# Side-chain substitutions in a minibinder against a winged helix-turn-helix domain

The target is a winged helix-turn-helix domain-containing protein from Bacillales, possibly represented here by a single domain. Its site combines exposed nonpolar side chains with basic and polar ones. Every structure and binding effect described here is predicted by computation, not measured.

Target sequence: MACMTDTGHLSESAKKLLKSIEKDNLTAQEISKKVGLPLFKVRSSLREMEELDLVVKDGDKFKMAPRAKEYFG

Starting binder, 89 residues: SDEAVEALIRLIAKRFGLSEEEVREDMIITYMIQFRDFDPNDEEEMERLVSFLRLILEDFSEEERAQLFSEEEIRRQALYMAYYFLRNA

Here is the predicted structure of the unmutated complex.
């Protein structure tokens, strides 16, 4: 699972992605550029995070869900 | 070579449950976003290009990576991938 480790912690990629939308709502392409990740990986991660209630989609943009702050160390 | 790039596309498609066409299209957009005007004579830009390929390869086992190309070839392959995807932009 790309977003979560088997101990229930966020992967490095997931943390970096969530950090990129902490203060701004961004499209998948804007996230890809900001974080330096391939678009297919960004889209896959966002879908998984949305299923886990870590991000919220607003039109074409994604924002951090309140619950995501529980995973920042 | 085209064969190594296409093998990587197949591995990504299998791993992420996408068609090869979807992977190819996403990779074209990715390289347009990240490397559109890269300068292969700029060592910092070449290092960024290599690092990006290493990031992609992180999702795959040593066995899967070995099927693609040797570590000695990584700079050549990273450059080739950039030209492969950008020529269709």
């Amino acid at each position: 699972m790309a977003c979560m480790t088997d101990t229930g912690h966020l992967s490095e990629s997931a943390k970096k992605l969530l950090k990129s939308i902490e203060k701004d709502n961004l499209t998948a392409q804007e996230i890809s550029k900001k974080v330096g990740l391939p678009l297919f990986k960004v889209r896959s991660s966002l879908r998984e995070m949305e299923e886990l209630d870590l991000v919220v989609k607003d039109g074409d943009k994604f924002k951090m869900a309140p619950r995501a702050k529980e995973y920042f160390g | 070579s085209d064969e190594a790039v296409e093998a990587l596309i197949r591995l990504i498609a299998k791993r992420f449950g996408l068609s090869e066409e979807e992977v190819r299209e996403d990779m074209i957009i990715t390289y347009m976003i990240q490397f559109r005007d890269f300068d292969p004579n700029d060592e910092e830009e070449m290092e960024r290009l290599v690092s990006f390929l290493r990031l992609i390869l992180e999702d795959f086992s040593e066995e899967e990576r070995a099927q693609l190309f040797s570590e000695e070839e990584i700079r050549r392959q990273a450059l080739y991938m950039a030209y492969y995807f950008l020529r269709n932009a």

The site centres on target G36, L37, P38, L39 and F40, flanked by Q29, S32, K33, K41, R43 and S44. The binder approaches with its first three helices. Substitutions always refer to the binder, and each design is built from and compared with the best design so far, initially the starting binder.

## 1. F16L, I29V and D59E

Together, F16L, I29V and D59E give a predicted loss. In helix 1, leucine keeps target F40 but no longer reaches K41 and S44. Binder V29 adds contact with target Q29, and E59 preserves the salt bridge to target K41. Reduced coverage at position 16 may contribute, though it is not isolated.

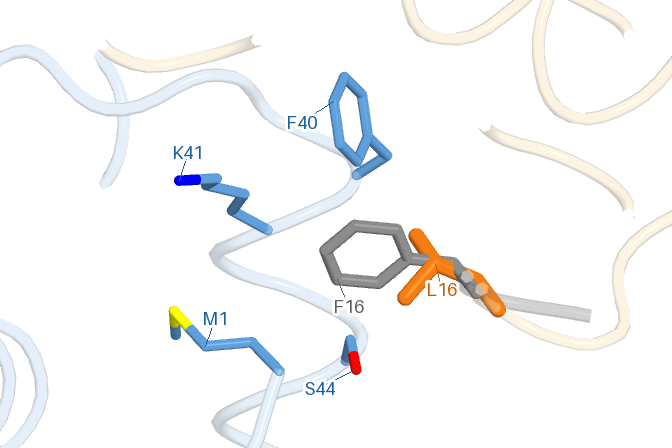
F16L beside target M1, F40, K41 and S44, with the old side chain gray, the new one orange and target residues blue. Throughout, dashed lines are the polar contacts of just the one model drawn; only those that persist from model to model count as bonds in the text.

## 2. I33V, Q34M and L55A

The design carrying I33V, Q34M and L55A is inferior by the score. In helix 2, the shorter valine loses target Q29, and methionine gives up the hydrogen bond to the target S32 backbone. In helix 3, alanine leaves target L37, so thinner packing is a plausible cost.

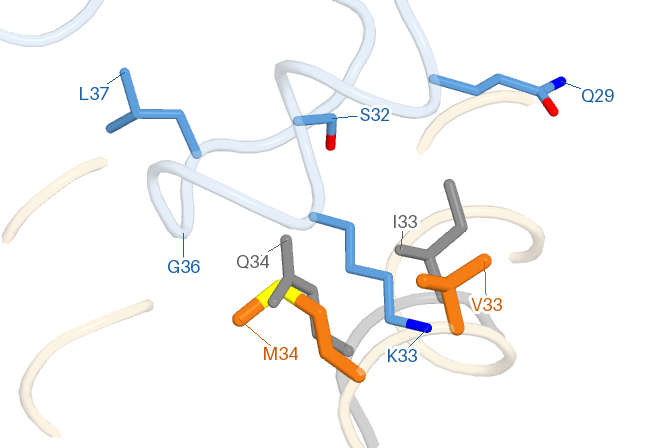
Q34M and I33V near target Q29, S32, K33, G36 and L37.

## 3. I29L, Q34I and L55F

I29L, Q34I and L55F leave the score essentially unchanged. Binder F55 extends from target L37 to S13 and K16, while I34 trades hydrogen bonding for nonpolar contact. Binder E58 gains a salt bridge to target K41 as binder D26 loses its own to R43, and these changes may cancel.

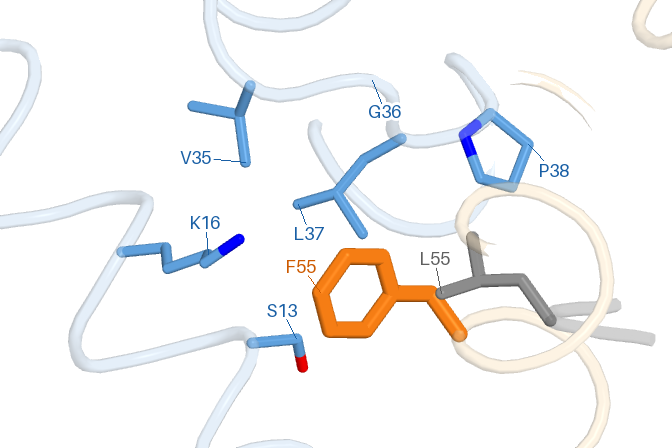
L55F with target S13, K16 and V35 through P38.

## 4. F16L, I29S and F52W

No appreciable change in affinity is predicted for F16L, I29S and F52W. The binder shifts, its small S29 leaves target L39, and W52 hydrogen-bonds to the target G36 backbone. Leucine at 16 again touches only target F40, so its narrower reach is tolerable in this arrangement.

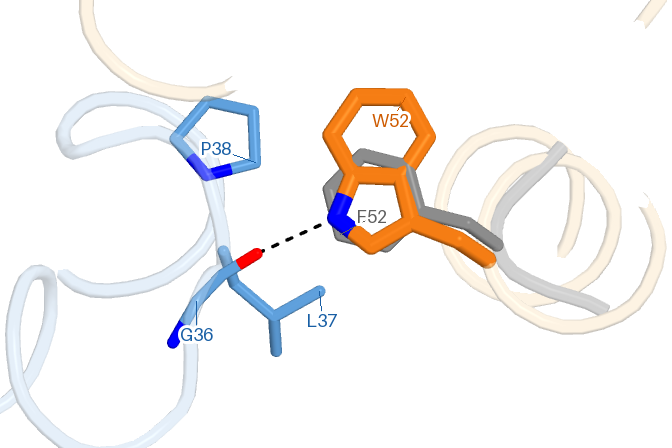
F52W near target G36, L37 and P38, with the old binder laid onto the new pose.

## 5. M27R, L55K and I56R

M27R, L55K and I56R are expected to reduce affinity sharply, and no reliable complex emerges. The original side chains lay against target F40, L37 and P38, respectively. Positive charges probably suit this nonpolar patch poorly, especially with target K41 nearby.

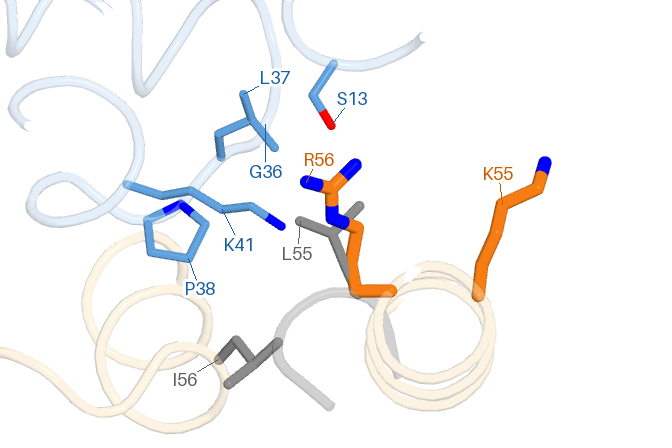
L55K and I56R laid onto the earlier pose, beside target S13, G36, L37, P38 and K41.

## 6. D26E, I33F and L55H

A predicted loss follows D26E, I33F and L55H. Glutamate retains the salt bridge to target R43, but binder positions 26 and 29 both lose target L39. Binder F33 also lacks the earlier backbone hydrogen bond to target K33. The longer acid may preserve charge pairing at the expense of fit.

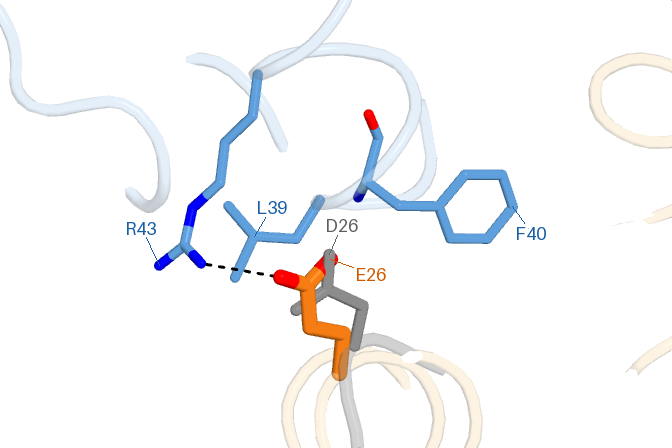
D26E alongside target L39, F40 and R43.

## 7. Q34L, L55M and D59N

With Q34L, L55M and D59N, the score holds about level. Flexible methionine spans target L37 and P38, although binder F52 and I56 lose contact there. Asparagine replaces the salt bridge to target K41 with a hydrogen bond, suggesting that position 59 need not be charged.

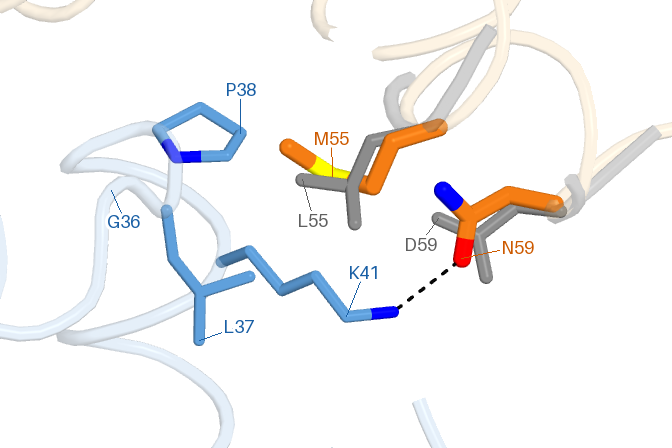
L55M and D59N by target G36, L37, P38 and K41.

## 8. M27I, I29Y and I56A

M27I, I29Y and I56A make the binder inferior by the score. Isoleucine still meets target F40 and tyrosine covers target Q29 and L39, but alanine only grazes P38. Lost packing against that proline ring is one possible cause.

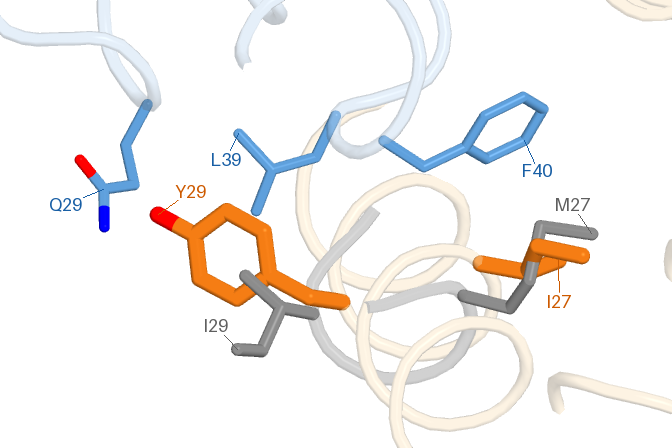
I29Y and M27I facing target Q29, L39 and F40.

## 9. F16M, F52Y and D59N

Combining F16M, F52Y and D59N brings a large predicted loss, with no dependable binding geometry. D59N was tolerated in design 7, which casts suspicion on removing the ring beside target F40 or adding a hydroxyl near L37 and P38. The two cannot be separated.

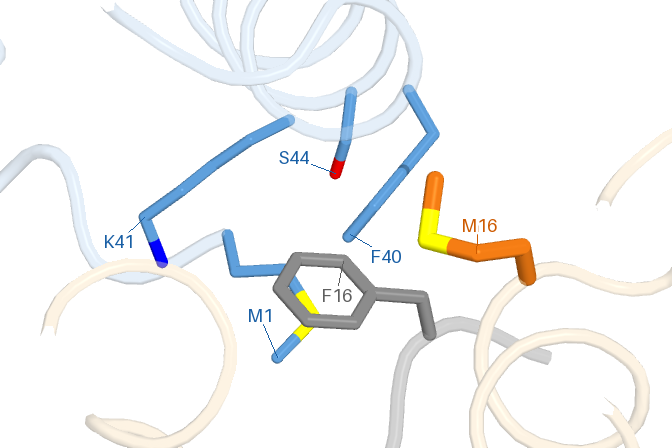
F16M with target M1, F40, K41 and S44.

## 10. F16V, D26P and I29V

F16V, D26P and I29V yield a design far inferior by the score, whose placement is uncertain. Valine offers target F40 less surface than phenylalanine does. Proline cannot pair with target R43 and may distort helix 2.

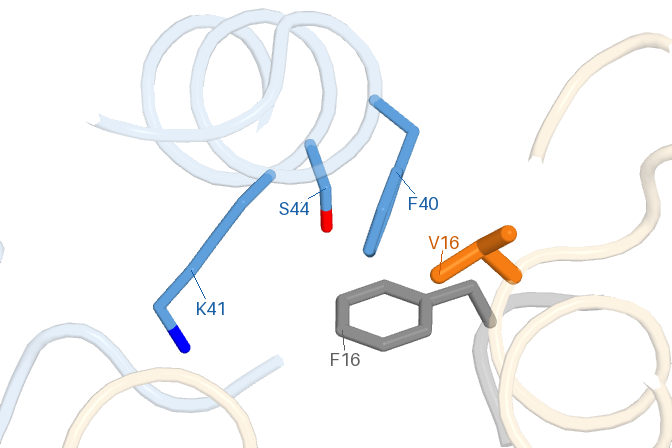
F16V next to target F40, K41 and S44.

## 11. D26W, I29Q and Q34L

Affinity is expected to fall steeply with D26W, I29Q and Q34L, and the binder finds no convincing position. Since design 7 accommodated Q34L, the likelier problems are a bulky tryptophan beside target R43 or its pairing with glutamine near target L39.

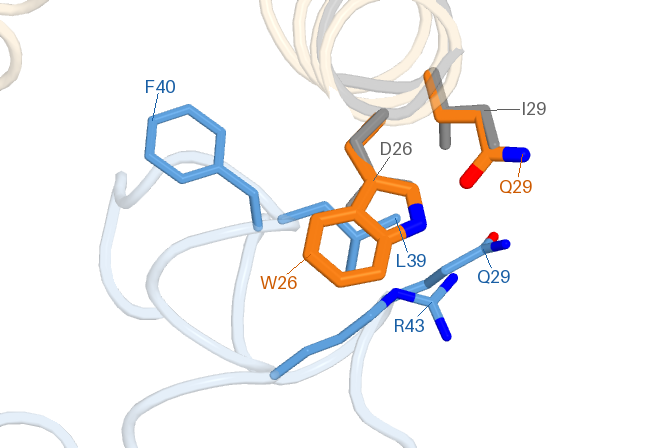
D26W and I29Q laid onto the earlier pose, near target Q29, L39, F40 and R43.

## 12. L18V, V23A and F52I

L18V, V23A and F52I produce a predicted gain, and this becomes the best design so far. Binder V18, in a loop, and A23 make no persistent target contact. Isoleucine keeps only target P38, while binder Q34 now reaches target K33 and G36 and hydrogen-bonds to the L37 backbone. Removing the ring may let the glutamine settle closer.

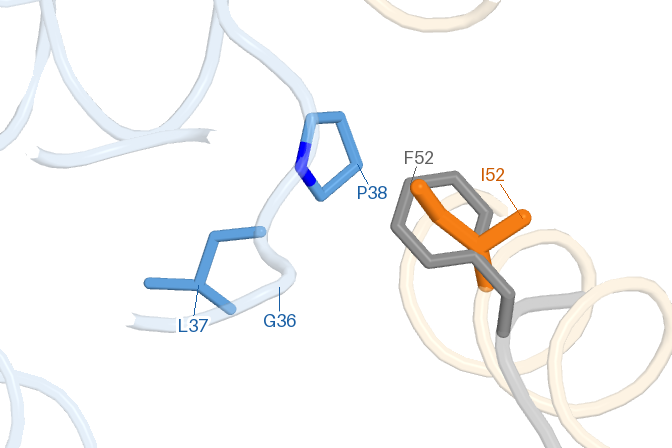
F52I beside target G36, L37 and P38.

## 13. I28V, D59Q and R87K

Adding I28V, D59Q and R87K makes little difference to the score. Binder positions 28 and 87 have no lasting target contact. Glutamine hydrogen-bonds to the target M1 backbone, and the salt bridges from binder D59 and E58 to target K41 disappear without an evident net cost.

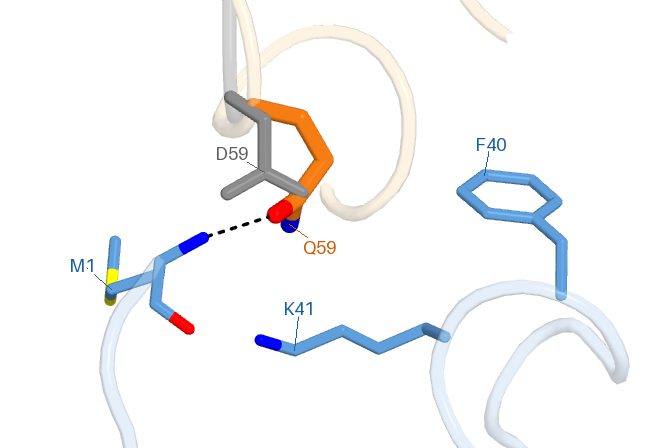
D59Q near target M1, F40 and K41.

## 14. A7K, L55I and D59Q

A7K, L55I and D59Q are expected to enhance affinity, and all are carried forward. Branched isoleucine covers target P38 as well as L37, while glutamine rests against target K41. D59Q brought no gain in design 13 and binder K7 makes no steady contact, so L55I is the likeliest contributor, though unproven.

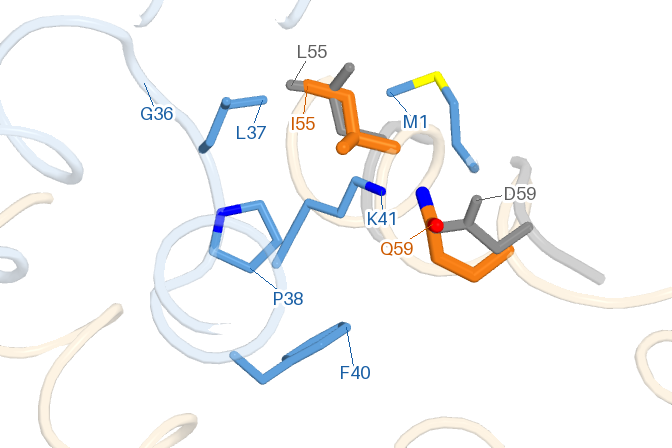
L55I and D59Q with target M1, G36, L37, P38, F40 and K41.

## 15. I12L, I55L and I56F

The result of I12L, I55L and I56F is a large predicted loss. Binder L12 still touches target F40, but L55 misses target L37. Binder F56 keeps target P38 and F40 while binder M27 loses F40, suggesting that the larger ring crowds its neighbours.

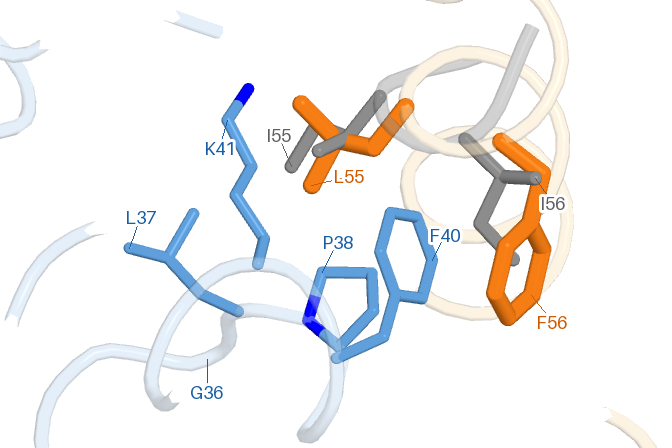
I55L and I56F against target G36, L37, P38, F40 and K41.

## 16. I28V, I52L and Q77R

With I28V, I52L and Q77R, the design is superior by the score and all three are kept. Leucine contacts target P38 as isoleucine did, and binder V28 and R77 make no stable target contact. The contacts do not explain this gain.

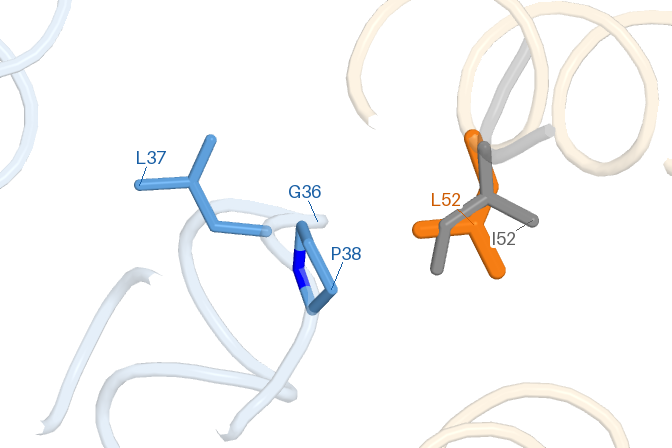
I52L beside target G36, L37 and P38.

## The overall best and what the target favors

Design 16 is the overall best, far superior to the start by the score, with a confidently modelled interface. It carries A7K, L18V, V23A, I28V, F52L, L55I, D59Q and Q77R.

Final binder: SDEAVEKLIRLIAKRFGVSEEEAREDMVITYMIQFRDFDPNDEEEMERLVSLLRIILEQFSEEERAQLFSEEEIRRRALYMAYYFLRNA

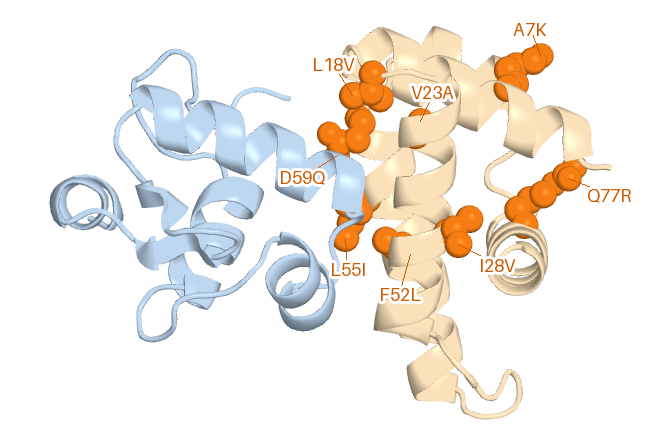
The final complex, with the target pale blue, the binder pale orange and side chains that differ from the start as orange spheres.

The predictions favor a close nonpolar fit around target L37 to F40. Binder I12, F16, M27 and I56 surround F40, while medium aliphatic side chains at 52, 55 and 56 cover P38, with isoleucine at 55 also reaching L37. Along helix 2, binder I29 and I33 meet target Q29, L39 and K33, while binder T30 and Q34 satisfy target backbone groups. Aspartate at 26 suits target R43, whereas neutral glutamine at 59 suffices beside target K41.

Because substitutions came in groups, the cautions are inferences. The predictions weigh against positive charges on the nonpolar patch, alanine at 55 or 56, phenylalanine at 56, methionine or valine at 16, and replacing binder D26 or I33.